The target was a 3-keto-disaccharide hydrolase domain-containing protein from Flavobacteriales.

Target sequence: MKTRLQIALIAMLIATAFSCGQKKERITPEELATWQTFDKGKTTVEDDMLIVEETEGSDGYFLISPKEYETDFTLTYKVKALSESTVLITLFSVLQEGNYGTFSVPPISATPREVWDWRSNMKQYNLTINNRSHGITPFFFKNIPPSSRGFNERLEVNIMEIGQWYDIEIGKKENRLWFKMNGKTFFDVEDTDPYQKGRLIFRISGTTGEKVIFAKAAFKDIVISYE

Starting minibinder sequence: MITIEEVKEMLEELAKKPKITDEEGIELAVALTKVFGEPLEENYDFYYDEEKEELDVFDIDTESMVGLPLNPKSIEEIRKYLREELGVDGL

In silico complex, binder last:
């Protein structure tokens, strides 16, 4: 009796620990298509991917996670820029000042300045992976409202071509943050006061003004791994 | 409301100091953002980069960045940039 009970208790504890030891969270294209959005754009589920594109009058399109991600994680996904204009930005640990659990977006009538004021007044890490349409190389910074940055790193060259799939890895562990693309490390920075939680936001934008080309991108295989 | 003359005075005072602190760099970035970032003339924001000790000039439309070293000896170069590249009279 004792030995069988001890084995059953150990097996139950192991099974419970194993069951509670979830290390990965997958975000399907169908789930990503349900995320809160801001401004003008659309999403289309195609096979195993989500196609994200701007629509008429857009000044950039945001997909905003319904939940906050706490402390340390590694985000991996695949992305393909489908139009020559496509700016690819991933924002993470996004937290609105003084608001814990409610996330607001600007009204649809907001001006580009008002949208920028909204973006820049949030704690966040900002990773711009591609902005070659404006002649801008990738950069990665910590945004500290108001008007301050912690770290601010830039690459000398563009690293992405239009029409190709890229494996993206973005990690945050203790005081370390990094960005890898196709297994190569492009940013590896230290933050001595890292943000402890916040939302994940994917943003695409295209060119504006005289030569408007809307952004379009495909996303797939989105995984958040915890340690 | 922060005026161009007040920003000019801030710049002149910073040029007289032995060094510029992070708090002073942030204060300058906030002041410049209010003068330029309002819907008066330009779509620019200004940030203080604590690690590089730079004033970042950010174009909202293109998301381009220019980093300007921020120390007492660079103030005149910053003033020149603001006048000549961003077209601000009075600085």
């Amino acid at each position: 009796m004792k030995t069988r009970l001890q084995i059953a208790l150990i097996a139950m504890l192991i099974a419970t620990a194993f069951s509670c030891g979830q290390k990965k969270e997958r975000i399907t294209p169908e789930e990503l298509a349900t995320w809160q959005t801001f401004d003008k754009g659309k999403t289309t589920v195609e096979d195993d991917m989500l196609i994200v594109e701007e629509t008429e009058g857009s000044d950039g399109y945001f997909l905003i996670s319904p939940k906050e991600y706490e402390t340390d994680f590694t985000l991996t996904y695949k992305v393909k820029a489908l139009s020559e204009s496509t700016v690819l930005i991933t924002l993470f640990s996004v937290l609105q000042e003084g608001n814990y659990g409610t996330f607001s977006v600007p009204p649809i009538s907001a001006t580009p300045r008002e949208v920028w004021d909204w973006r820049s007044n949030m704690k966040q890490y900002n990773l711009t992976i591609n902005n070659r349409s404006h002649g801008i190389t990738p950069f990665f910074f910590k945004n500290i409202p108001p008007s301050s940055r912690g770290f601010n790193e830039r690459l000398e060259v563009n690293i992405m071509e239009i029409g190709q799939w890229y494996d993206i890895e973005i990690g945050k562990k203790e005081n370390r943050l990094w960005f890898k693309m196709n297994g190569k490390t492009f940013f590896d920075v230290e933050d001595t006061d890292p943000y402890q939680k916040g939302r994940l936001i994917f943003r695409i934008s295209g060119t504006t003004g005289e030569k408007v080309i809307f952004a379009k991108a495909a996303f797939k295989d989105i995984v958040i791994s915890y340690e | 409301m922060i005026t161009i003359e007040e920003v000019k005075e801030m710049l002149e005072e910073l040029a007289k100091k032995p060094k510029i602190t992070d708090e002073e760099g942030i204060e300058l970035a906030v002041a410049l953002t209010k003068v330029f970032g309002e819907p008066l003339e330009e779509n620019y924001d200004f940030y203080y980069d604590e690690e590089k000790e730079e004033l970042d000039v950010f174009d909202i439309d293109t998301e381009s960045m220019v980093g300007l070293p921020l120390n007492p000896k660079s103030i005149e170069e910053i003033r020149k940039y603001l006048r000549e590249e961003l077209g601000v009279d009075g600085l």

Every structure and binding outcome described here was computed, and none was measured.

## Trial 1: Position 51

The binder with Glu51 to Lys was predicted to bind more strongly than the starting design. The glutamate, in a loop, had sat near the like-charged target Glu153. Lysine kept a contact with target Phe151 and hydrogen-bonded to the backbone of target Glu190, although binder Asp56 lost its salt bridge to target Arg149. Relief of charge repulsion probably contributed, and this variant became the working design.

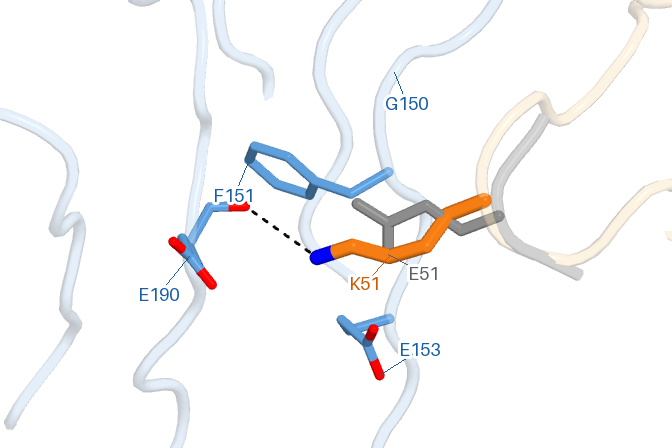
Glu51 to Lys, with the old side chain gray, the new one orange, and target Gly150, Phe151, Glu153 and Glu190 blue. Only one of the repeated predictions is pictured each time, with dashes for its possible hydrogen bonds; the discussion ignores those that don't recur across predictions.

## Trial 2: Position 47

Tyr47 to Glu was evaluated next, and the prediction was strongly unfavorable. From the binder's first strand, the tyrosine had hydrogen-bonded to target Trp116 and rested against target Trp116, Ser147 and Arg149. With glutamate, no reliable complex was obtained, presumably because a small, charged group could not replace the ring's broad surface. Tyr47 was retained.

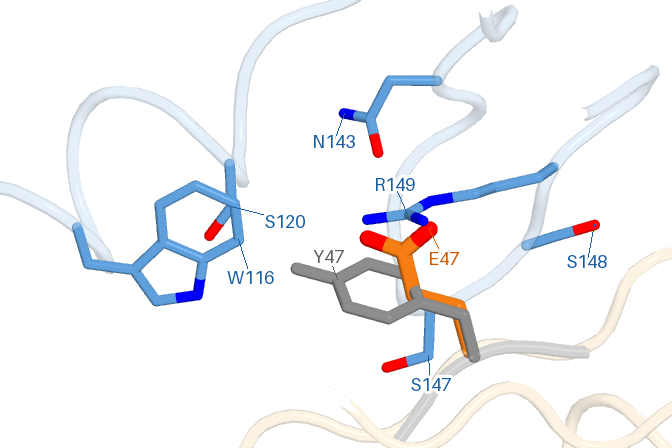
Tyr47 to Glu, overlaid on the earlier design's pose, near target Trp116, Ser120, Ser147 and Arg149.

## Trial 3: Positions 29 and 48

Ala29 to Val with Tyr48 to Leu left the predicted hold on the target far looser. Ala29, in the binder's second helix, had only grazed target Ser147, while binder Tyr48 had paired backbone to backbone with target Ser147 and Arg149. The variant could not be placed with confidence and was dropped. Either substitution might have disturbed the packing that positioned the strand.

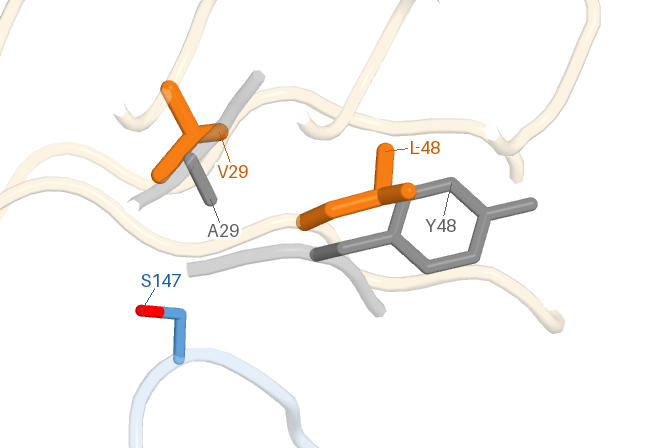
Tyr48 to Leu and Ala29 to Val, with target Ser147.

## Trial 4: Position 56

Asp56 was changed to Ile, and the computed outcome was an improvement. This second-strand residue traded a hydrogen bond to target Asn152 for packing against it. Binder Lys52 also gained a salt bridge to target Glu153, and binder Met65 a backbone hydrogen bond to target Arg154 while losing contact with target Asn152. Isoleucine favors strands and is easier to bury than aspartate, either of which may have helped. Ile56 was carried forward.

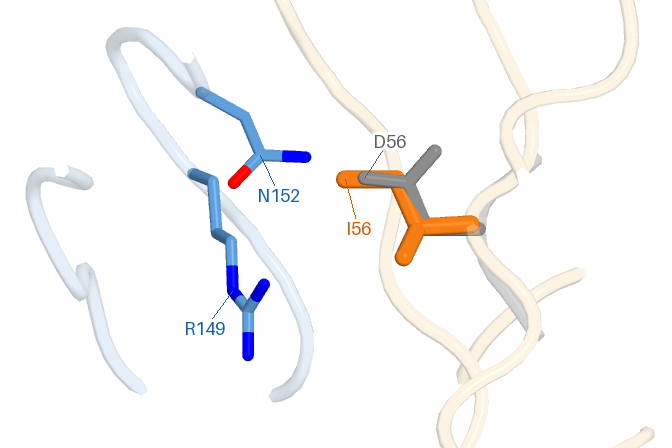
Asp56 to Ile beside target Arg149 and Asn152.

## Trial 5: Position 56 again

For Ile56 to Asn, the prediction was reduced binding. Asparagine restored the hydrogen bond to target Asn152, but the salt bridge from binder Lys52 to target Glu153 disappeared. Since both aspartate and its neutral counterpart trailed isoleucine, removing the charge seemed insufficient to explain the earlier gain. Ile56 stayed.

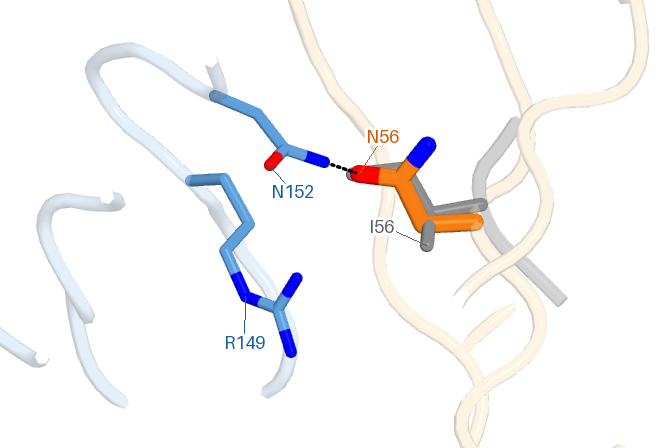
Ile56 to Asn beside target Arg149 and Asn152.

## Trial 6: Position 30

In this binder, Val30 to Ile did not appreciably alter predicted binding. Valine, in the second helix, had just reached target Pro146 and Ser147. The larger isoleucine settled against the proline, but the added contact apparently counted for little, and Val30 was kept.

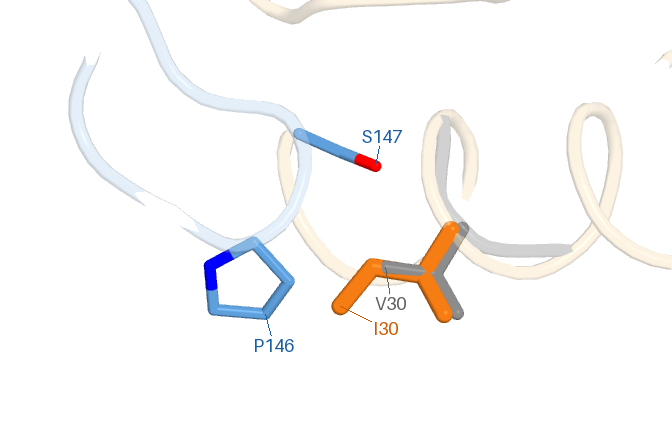
Val30 to Ile near target Pro146 and Ser147.

## Trial 7: Positions 51 and 62

The binder with Lys51 to Glu and Thr62 to Leu was predicted to be weaker than the working design. At loop position 62, leucine preserved the backbone hydrogen bond to target Asn131 and the contact with target His134. Binder Glu51, however, lost lysine's contacts with target Phe151 and Glu190 and again faced target Glu153, whose salt bridge to binder Lys52 broke. Together with the first trial, this pointed to charge repulsion, although the leucine was not tested alone. Neither was kept.

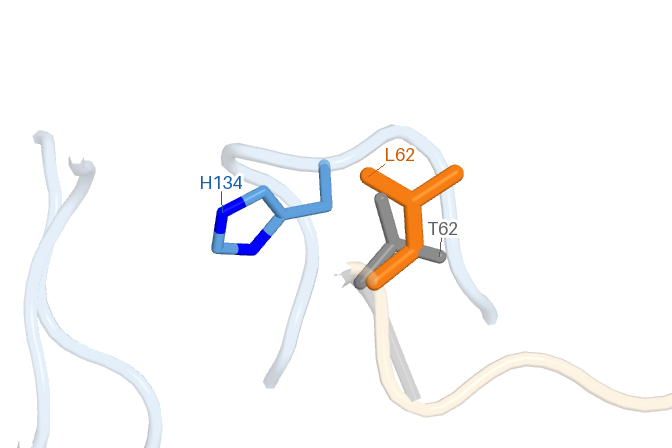
Thr62 to Leu beside target His134.

## Trial 8: Positions 45 and 65

Asp45 to Ser and Met65 to Gln were evaluated together, and the prediction was favorable. In the first strand, serine gave up a salt bridge to target Arg113 but kept the hydrogen bond to target Trp116 and removed a negative charge near target Asp117. In the third strand, glutamine exchanged methionine's contacts with target Phe139, Phe141 and Arg154 for hydrogen bonds to target Arg149 and Asn152.

Elsewhere, binder Tyr47 gained contact with target Ser120, and binder Lys52 lost its salt bridge, which was evidently dispensable. Reduced repulsion or the new hydrogen bonds could have explained the gain. Both substitutions entered the working design.

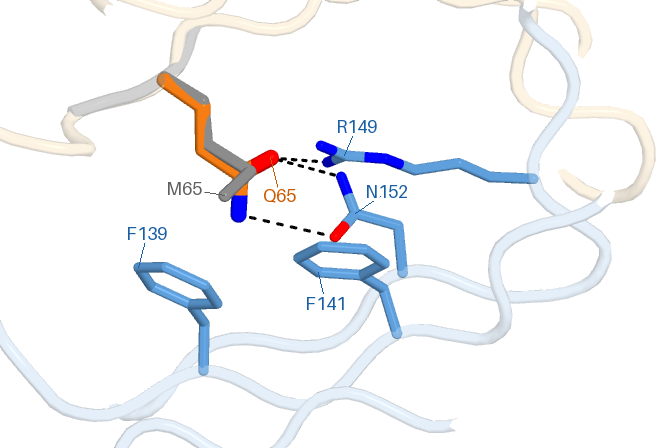
Met65 to Gln among target Phe139, Phe141, Arg149 and Asn152.

## Trial 9: Positions 43 and 60

Asn43 to Lys with Ile60 to Leu left the modelled hold much looser. The contacts of these loop residues did not explain it: position 43 still brushed target Arg113, and position 60 still lay against target Arg113 and Trp116. A positive charge near the arginine or leucine's different branching might have been responsible. Both were discarded.

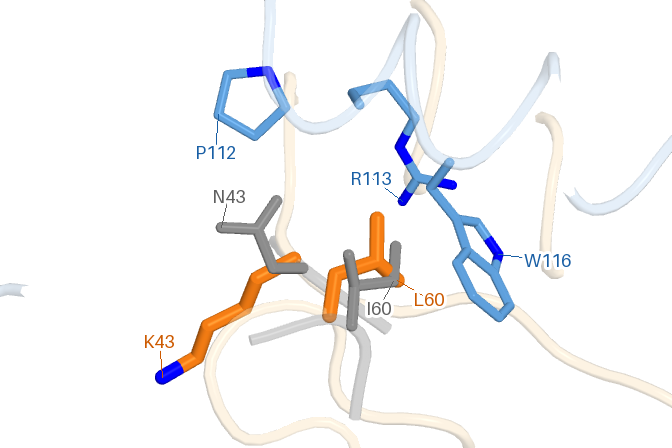
Ile60 to Leu and Asn43 to Lys near target Pro112, Arg113 and Trp116.

## Trial 10: Positions 60 and 63

Ile60 was changed to Trp and Glu63 to Arg, and predicted binding declined steeply. No dependable bound arrangement emerged. Glu63, in the binder's third strand, had formed salt bridges with target Arg119 and Arg203, so an arginine there would probably have been repelled. Tryptophan also added bulk where isoleucine had met target Arg113 and Trp116, and this trial could not separate the effects. The pair was rejected.

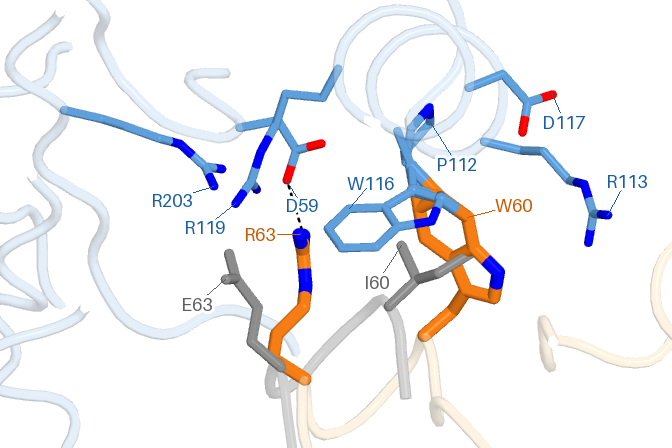
Glu63 to Arg and Ile60 to Trp, with target Arg113, Trp116, Arg119 and Arg203.

## Trial 11: Positions 42 and 43

For Glu42 to Leu with Asn43 to Gly, the prediction was essentially no change. In this binder loop, position 42 hydrogen-bonded to target Arg113 through its backbone, which leucine could do as readily as glutamate. Position 43 remained at the fringe of the same arginine. Neither substitution was adopted.

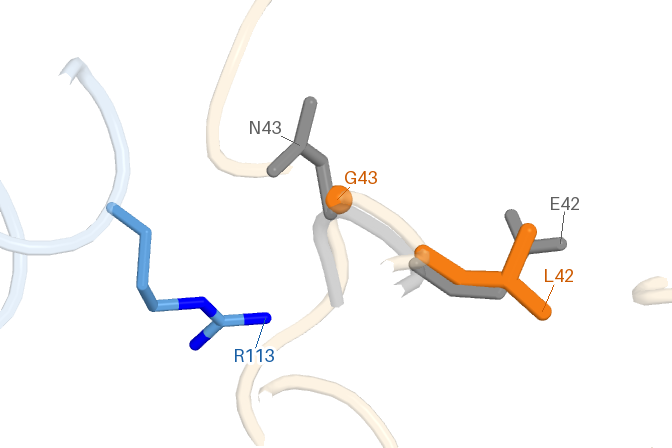
Glu42 to Leu and Asn43 to Gly beside target Arg113.

## Trial 12: Positions 50 and 51

Glu50 to Tyr with Lys51 to His had little effect on computed binding. Tyrosine kept the loop's backbone pairing with target Arg149 and replaced a hydrogen bond to target Ser148 with packing against that serine and target Ile144. Histidine lay against target Gly150 and Phe151 but lost the bond to target Glu190. The added packing may have offset the lost hydrogen bonds, and the working design stood.

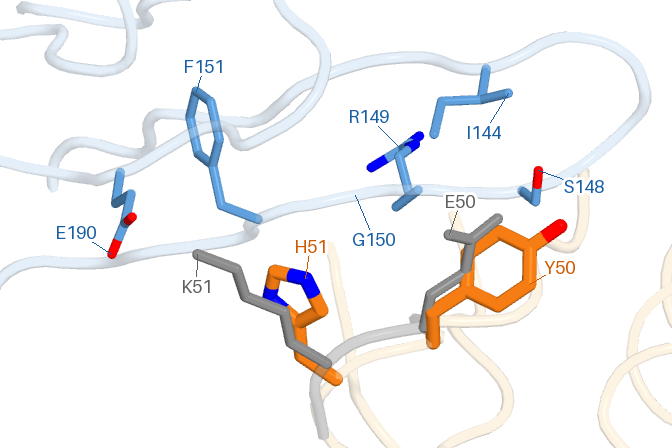
Glu50 to Tyr and Lys51 to His near target Ile144, Ser148, Phe151 and Glu190.

## Trial 13: Positions 50 and 64

The binder with Glu50 to Pro and Ser64 to Gly was predicted to be stronger than the working design. The contacts gave no reason, since they diminished. Proline lost the hydrogen bonds to target Ser148 and Arg149, glycine in the third strand scarcely reached target Ile136, and binder Lys51 lost its packing with target Phe151. Proline may have stiffened the loop or helped by removing a charge, but neither substitution was isolated. Both were carried forward.

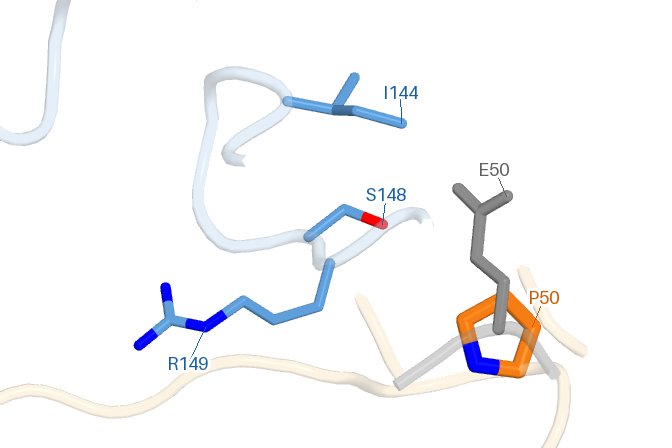
Glu50 to Pro near target Ile144, Ser148 and Arg149.

## Trial 14: Positions 43 and 58

Asn43 to Met and Phe58 to Lys were evaluated together, and the prediction was very unfavorable. The variant had no well-defined position on the target. Binder Asn43 had made only marginal contact, whereas Phe58, in the binder's second strand, had packed against target Trp116. Replacing that ring with a charge was the likelier cause, though unproven. Neither was kept.

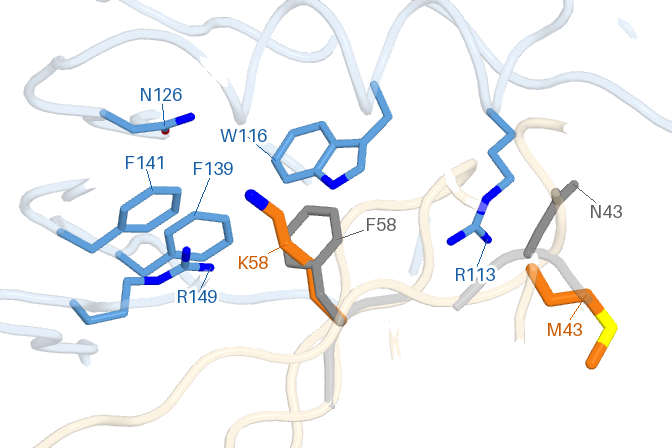
Asn43 to Met and Phe58 to Lys, overlaid on the earlier design's pose, near target Arg113, Trp116, Phe139 and Phe141.

## Trial 15: Position 60

Ile60 to Trp alone left the predicted hold about as it was. Tryptophan kept contact with target Trp116 and exchanged target Pro112 and Arg113 for Arg119. Binder Tyr47 lost its contacts with target Trp116 and Ser120, while binder Asn43 gained one with the former. This tolerance implicated Glu63 to Arg in the tenth trial, although the working design had since changed. Ile60 was retained.

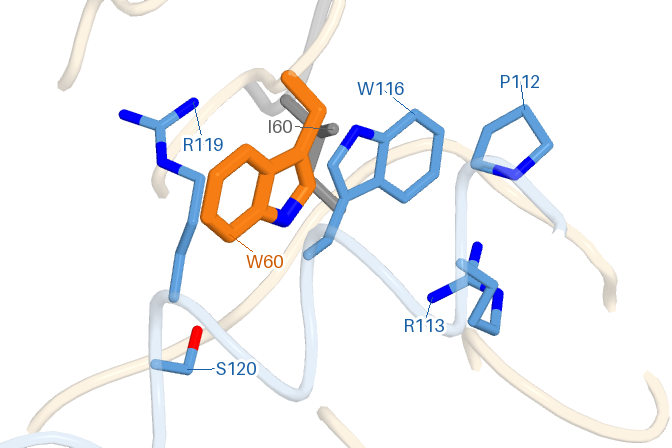
Ile60 to Trp among target Pro112, Arg113, Trp116, Arg119 and Ser120.

## Trial 16: Position 43

Asn43 was changed to Gln, and the computed outcome was no real change. The longer amide still only skimmed target Arg113, consistent with a peripheral position, and it was not adopted.

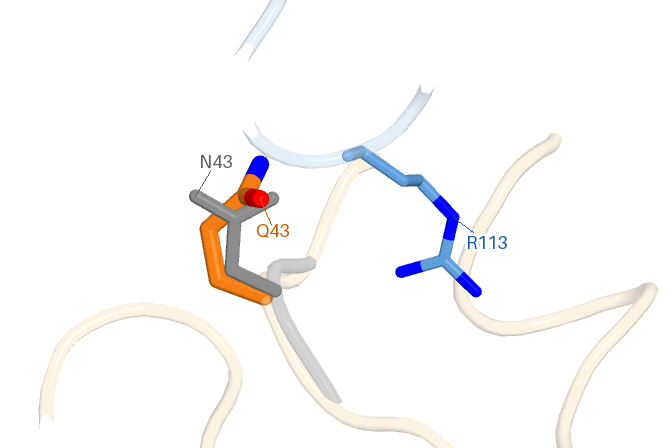
Asn43 to Gln beside target Arg113.

## What the target favored

The best design came from the thirteenth trial and was predicted to bind far better than the start. It carried Asp45 to Ser, Glu50 to Pro, Glu51 to Lys, Asp56 to Ile, Ser64 to Gly and Met65 to Gln.

Final sequence: MITIEEVKEMLEELAKKPKITDEEGIELAVALTKVFGEPLEENYSFYYDPKKEELIVFDIDTEGQVGLPLNPKSIEEIRKYLREELGVDGL

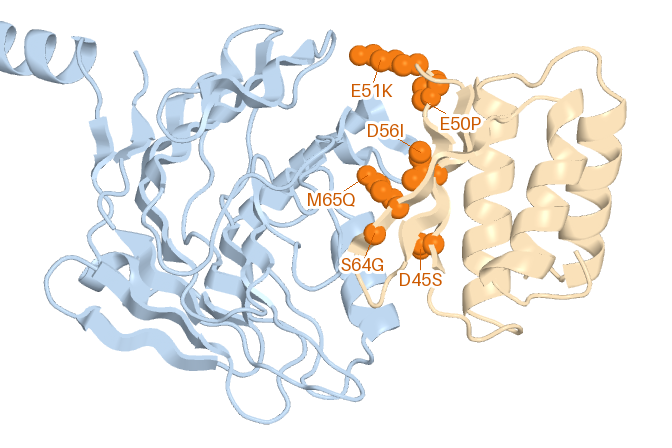
The final complex, with the target pale blue, the binder pale orange, and side chains differing from the start as orange spheres.

The predictions favored a binder that paired its backbone at Tyr48 with target Ser147 and Arg149 and surrounded target Trp116 with aromatic rings at 47 and 58 and a hydrophobic side chain at 60. They also favored an acid at 63, facing target Arg119 and Arg203, lysine over glutamate at 51, and isoleucine over small polar residues at 56. Binder Ser45 with Gln65, and Pro50 with Gly64, were supported only as pairs.

The changes to avoid were an acid near target Glu153, a charge in place of binder Tyr47 or probably Phe58, and probably a positive charge at 63. Even modest-looking pairs, binder Val29 with Leu48 and Lys43 with Leu60, carried large predicted costs, while the other substitutions at the margins, at 30, 42 and 43, brought no gain.